Student: The target is a protein-tyrosine phosphatase family protein from Comamonadaceae: MLKSVEFMSLKAVKSVVPTNGVAVISIHDSSTARDLPTFSGFFDVLRVNMLDVCEEHVGLMPGAWSDEPTLEQHFQYCALSDNFVPSLSHAHAIRSFVDRLHAHTDRLDLLVHCSAGVSRSAGVACWAGQYLGVKLLDRANVGLGEANPRIIRLLNSLPRQ

The starting minibinder is: SREFKIEKVIELIEKAIEVLKELIEEYKKSKDEKEKAKLKKKITFNISWIILLINRLEELLNE

Structure prediction before any mutation:
């Protein structure tokens, strides 16, 4: 059972002492993949290759991009090899991971990190806290103002169960 | 915020320029005409994306 969700930067998560009571969602893009720790000693880790971008960042209306882009559409939206805009595939992987942890008999805390701890991890943690009805922790006092809105929309679009 | 959007657009421009350099190097090394045609399409699209991002940056700076 998940008891809390916290979001933070990569720098902050590297300072967390691993424990079997904590699971991690590690959000990266292809430029930051080599800087990630192994996360050995945590209960479980989901690695998400998801670029910090949305329609609004590039002056487009919400929903201008496909929710499930093809590989060609990912390239059309961001022109970056091996990078992926937030998608339903990412949202399903995150939801499935969270659901599995919440169904677990042990009491667990969830950490979500990205690079800066401001946009992607804030969006995922904001959704997860609301979805589970658990405490949201923001120890750096970043706030939710820059949380990626496309990530939140995609996660909110998933059927509730 | 506007400042956050400016930072994001600059980051995307930097990433797009690195991709353009890689595609141009691949194009110069290729001897397969079908591969060169495919790379040229990718290069042309990457250039169009960079132009879009530069225009977006100008918009944000003038808000």
């Amino acid at each position: 059972m998940l008891k809390s969700v916290e979001f933070m930067s990569l720098k902050a998560v590297k300072s967390v002492v691993p424990t079997n009571g904590v699971a991690v969602i590690s959000i990266h893009d292809s430029s930051t993949a080599r800087d990630l720790p192994t996360f050995s000693g945590f209960f479980d880790v989901l690695r998400v290759n998801m670029l910090d971008v949305c329609e609004e960042h590039v002056g487009l209306m919400p929903g201008a991009w496909s929710d499930e882009p093809t590989l060609e559409q990912h390239f059309q939206y961001c022109a970056l090899s091996d990078n992926f805009v937030p998608s339903l595939s990412h949202a399903h992987a995150i939801r499935s991971f969270v659901d599995r942890l919440h169904a677990h008999t042990d009491r667990l805390d969830l950490l979500v990190h990205c690079s800066a701890g401001v946009s992607r991890s804030a969006g995922v943690a904001c959704w997860a806290g609301q979805y589970l009805g658990v405490k949201l922790l923001d120890r750096a006092n970043v706030g939710l103002g820059e949380a990626n809105p496309r990530i939140i929309r995609l996660l909110n679009s998933l059927p509730r169960q | 915020s506007r400042e956050f959007k400016i930072e994001k657009v600059i980051e995307l421009i930097e990433k797009a320029i690195e991709v353009l350099k890689e595609l141009i190097e691949e194009y110069k090394k290729s001897k397969d005409e079908k591969e060169k045609a495919k790379l040229k399409k990718k290069i042309t699209f990457n250039i169009s994306w960079i132009i879009l991002l530069i225009n977006r940056l100008e918009e944000l700076l003038n808000e």

Tutor: However plausible they seem, all the structures and binding effects here are computed predictions, not measurements.

Student: The first candidate is F4->W/K8->A. In the binder's first helix, F4 rests against target V118, S119 and E146, while K8 forms a salt bridge with target D52 and touches H57. Would these replacements be expected to raise or lower binding?

Tutor: Lower it, most likely, so the starting design remains our reference, the best so far. The variant cannot be placed reliably on the target. Losing the salt bridge or enlarging the ring could each be responsible.

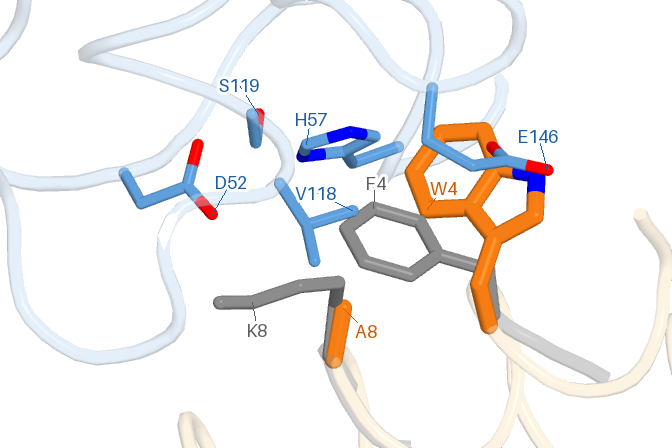
F4->W/K8->A is overlaid on the earlier pose, with old side chains gray, new ones orange, and target D52, H57, V118, S119 and E146 blue. Here and below, any dashes link polar atoms that lie close in one sampled model; the discussion ignores those that don't recur across predictions.

Student: Binder K15 pairs with target D29, hydrogen-bonds to S31 and touches L51 and L80. F45, in the binder's second helix, lies against target F75, Q76 and A79. In what direction, if any, would K15->G/F45->A move binding?

Tutor: Downward, by prediction, and no dependable bound arrangement emerges. Both replacements strip away contacting side chains, and glycine tends to destabilize helices, so there are several possible causes.

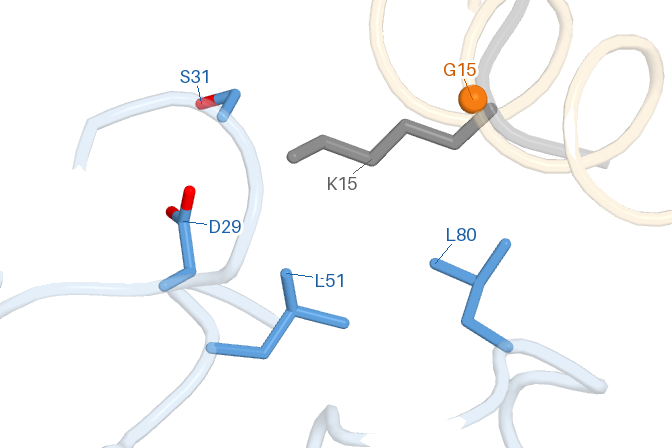
K15->G is shown with target D29, S31, L51 and L80.

Student: Rate K15->R/V19->S, which changes that same lysine and a first-helix valine resting on target L80: helps, hurts, or neutral?

Tutor: Helps, in the model, and this becomes the reference. R15 keeps the salt bridge to target D29, touches L80 and hydrogen-bonds to S30 and N83. Binder S19 only grazes target A79 and L80. Arginine's broad charged group may suit these polar loops, though neither replacement can take the credit alone.

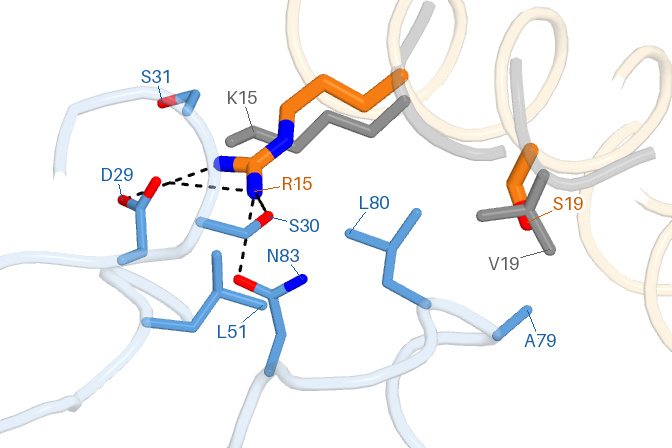
K15->R/V19->S appears beside target D29, S30, A79, L80 and N83.

Student: With histidine replacing the arginine that reaches target D29, S30 and N83, does the R15->H variant hold on more tightly?

Tutor: Seemingly not; its predicted grip loosens, and its placement is uncertain. Histidine is shorter and mostly uncharged at neutral pH, so it is probably a poor partner for target D29.

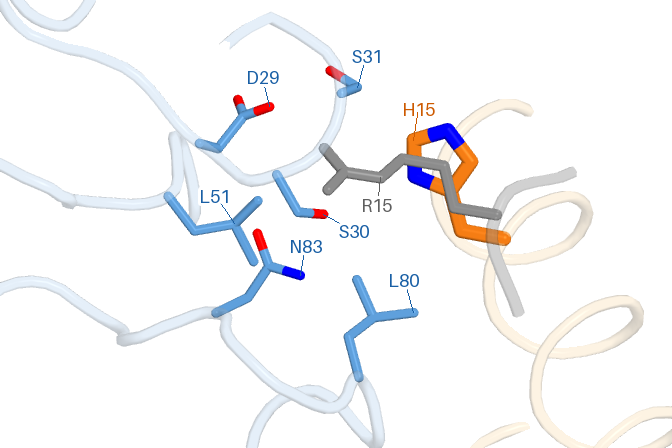
R15->H is drawn with target D29, S30, L80 and N83.

Student: At that same binder position facing target D29, does R15->Q help or hurt?

Tutor: It is predicted to hurt, again without a trustworthy bound structure. Glutamine offers hydrogen bonds but no charge, suggesting that polarity alone is insufficient here.

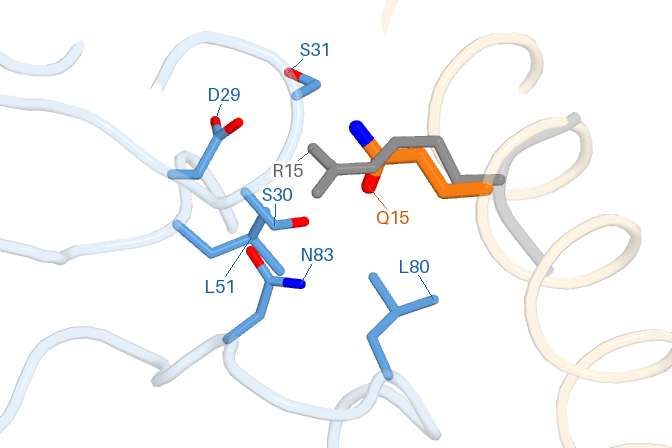
R15->Q is shown near target D29, S30, L80 and N83.

Student: N46, in the binder's second helix, hydrogen-bonds to the backbone of target A79. Relative to the reference, would N46->A be expected to raise or lower binding?

Tutor: Raise it, most likely, and by a lot, making this the new reference. A46 hardly touches target A79, but binder S19 now bonds to that residue's backbone. Binder F4 also gains contact with target H57, and binder L53 with target V58. A smaller side chain may let both helices settle more snugly.

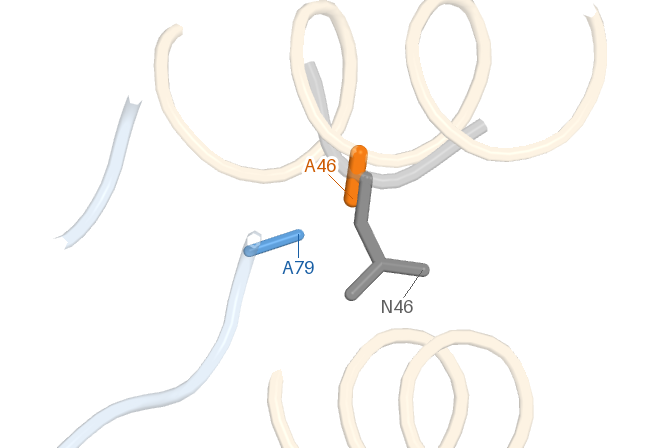
N46->A appears next to target A79.

Student: At the binder's tip, S1 hydrogen-bonds to target E146 through both backbone and side chain. Which way, if any, would S1->K move binding?

Tutor: Downward, as computed. K1 scarcely meets target E146, binder F4 loses target H57, and binder R56 loses its bond to the backbone of target E56. Serine's short hydroxyl group apparently fits better than a long side chain, even one of complementary charge.

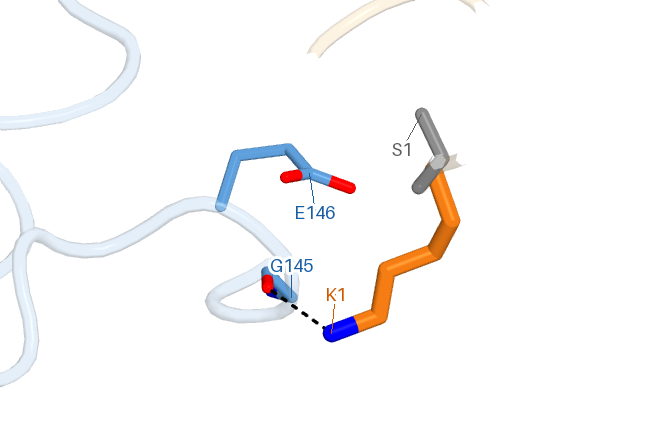
S1->K is shown with target G145 and E146.

Student: Binder F4 now touches target H57, V118 and E146. R56, in the second helix, bonds to the backbone of target E56 and lies along V58 and G59. How would you rate F4->W/R56->G?

Tutor: It hurts predicted binding. W4 contacts target V118, S119 and E146, but G56 has no lasting partner. Binder S1 loses a hydrogen bond to target E146, and binder L53 leaves target V58. Removing the arginine may loosen that end of the helix, although the tryptophan could contribute.

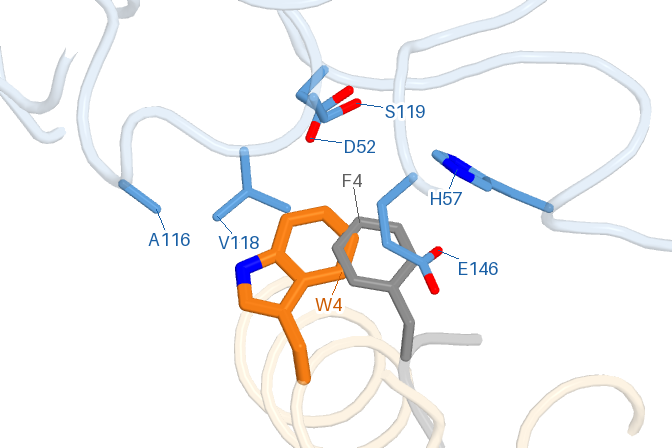
F4->W is drawn among target H57, V118, S119 and E146.

Student: Back at binder R15, with its salt bridge to target D29 and bonds to S30 and N83, does R15->A give a tighter hold?

Tutor: Seemingly not; the modelled hold is far weaker. A15 retains only the contact with target L80, so that nonpolar packing appears unable to stand in for the charged network.

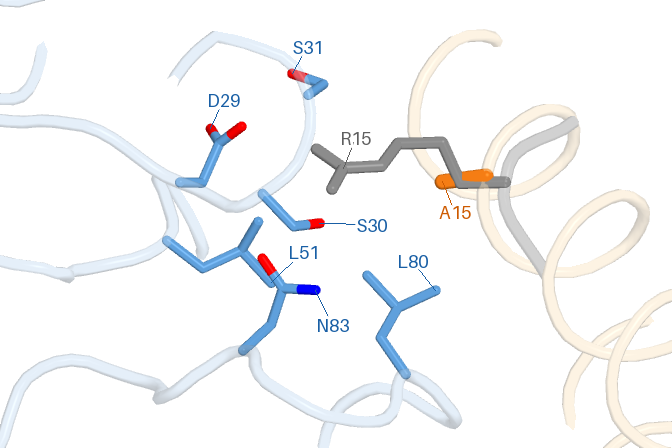
R15->A appears with target D29, S30, L80 and N83.

Student: Its neighbour on the binder, A16, just brushes target L80. Does A16->N help or hurt?

Tutor: It hurts badly, the predictions say. N16 packs against target L80 and bonds to the backbone of C78. However, binder K8 and S19 lose their bonds to the target backbone at D52 and A79, and binder F4 loses target H57. Accommodating the larger residue probably shifts the first helix at the expense of other contacts.

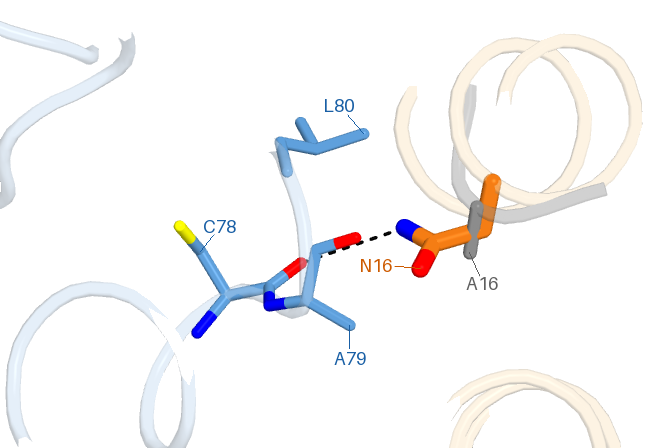
A16->N is shown beside target C78, A79 and L80.

Student: Binder A46 makes only glancing contact with target A79. Would A46->F be expected to raise or lower binding?

Tutor: Lower it sharply, most likely. No reliable complex emerges. Given the earlier gain from shrinking asparagine, there is probably too little room for a ring.

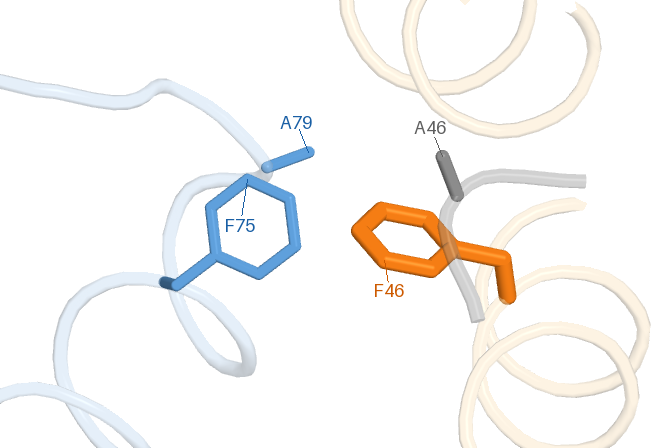
A46->F is drawn with target F75 and A79.

Student: L23->W/A46->F combines that replacement with one at L23, a first-helix residue that skims target F75. In what direction would binding move?

Tutor: Steeply downward, by prediction, with the placement again unresolved. Tryptophan does not rescue the phenylalanine, and its own effect cannot be separated out.

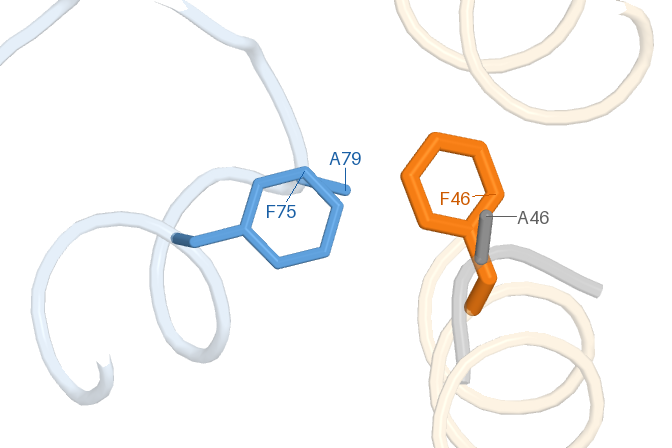
The A46->F replacement of this pair appears near target F75 and A79.

Student: Rate R15->E/L23->F, which changes the binder's partner for target D29 and that same lightly touching leucine.

Tutor: It hurts greatly in the model. F23 does settle against target F75, but E15 keeps only the contact with target L80. A negative charge near target D29 is the likelier cause, consistent with the other replacements of R15, though this pair doesn't isolate it.

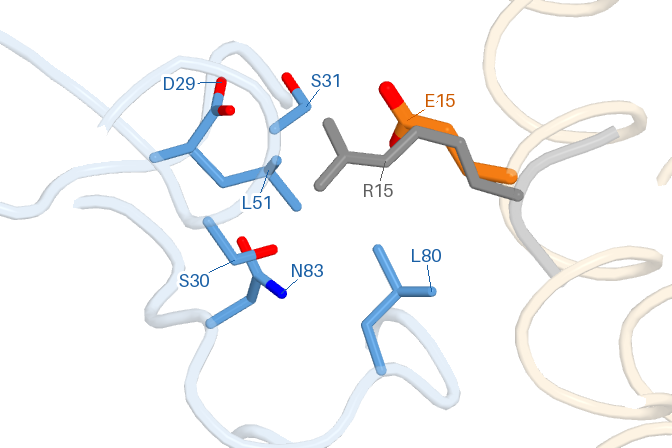
R15->E is shown with target D29, S30, L80 and N83.

Student: In the reference, binder F45 leans on target F75 and Q76. Does the F45->M variant hold on more tightly?

Tutor: Seemingly yes, with a large predicted gain, so it becomes the reference. M45 touches the same target residues, while binder W49 gains target W65 and binder L52 gains target V58. Flexible methionine may adapt to the target's helix better than a rigid ring, letting the binder pack more closely farther along.

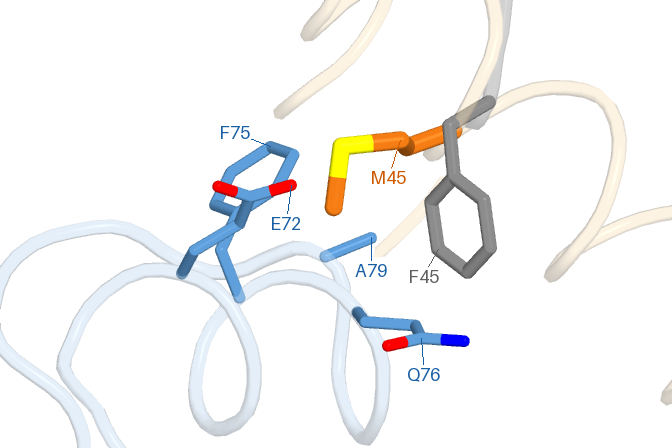
F45->M appears among target E72, F75, Q76 and A79.

Student: Binder A46 now lightly brushes target F75 and A79. Does A46->G help or hurt?

Tutor: It is expected to hurt severely. G46 only grazes target L80. Binder L12 and A16 gain contact with target A79, and binder S19 bonds to the backbone of target L80. Meanwhile, binder F4 loses target H57, binder R15 loses target L80, and binder K8 loses its bond to target D52's backbone. Alanine's methyl group may both stabilize the helix and set the spacing.

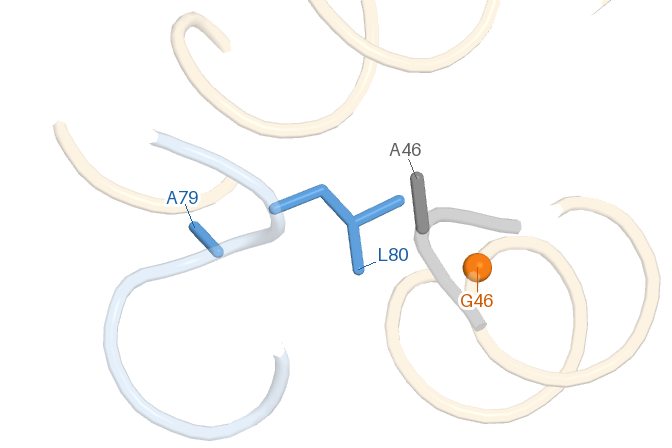
A46->G is drawn beside target A79 and L80.

Student: K42, in the binder's second helix, lies against target F75. Would K42->F be expected to raise or lower binding?

Tutor: Neither; it would likely leave binding about the same, and the reference keeps K42. F42 also contacts target F75, so lysine's hydrocarbon stretch may already supply what a ring could.

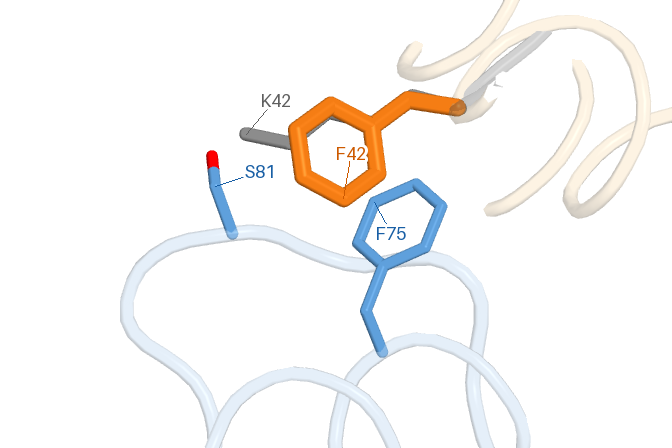
K42->F is shown with target F75 and S81.

Student: Which design comes out best overall?

Tutor: The one carrying K15->R/V19->S/F45->M/N46->A, which is predicted to bind far better than the start: SREFKIEKVIELIERAIESLKELIEEYKKSKDEKEKAKLKKKITMAISWIILLINRLEELLNE

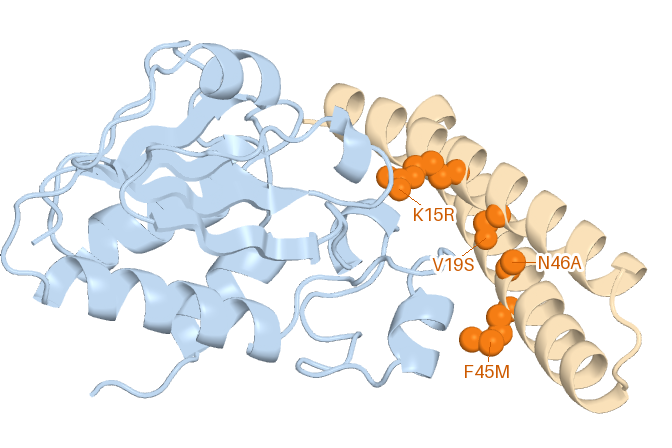
The final complex shows the target in pale blue and the binder in pale orange, with side chains that differ from the start as orange spheres.

Student: What does this target want from a binder?

Tutor: Along the first helix, the predictions favor positive side chains facing target aspartates: R15 for D29 and K8 for D52. They also favor serine at binder position 1 for target E146. Binder F4 packs against target H57 and E146, and binder S19 bonds to the target backbone at A79, although positions 4, 8 and 19 are never changed alone.

On the second helix, they favor flexible methionine at 45 against target F75 and Q76, and alanine at 46, while 42 accepts lysine or phenylalanine. Binder W49, never varied, spans target V58, W65 and Y77 through A79. Binder L52, L53 and R56 gather around target V58, and binder K41 pairs with target E72.

The predictions argue against removing or reversing the charge at binder position 15, and against lysine at 1, asparagine at 16, and either bulk or glycine at 46. They favor a good fit of both helices over a local contact gained at the cost of others.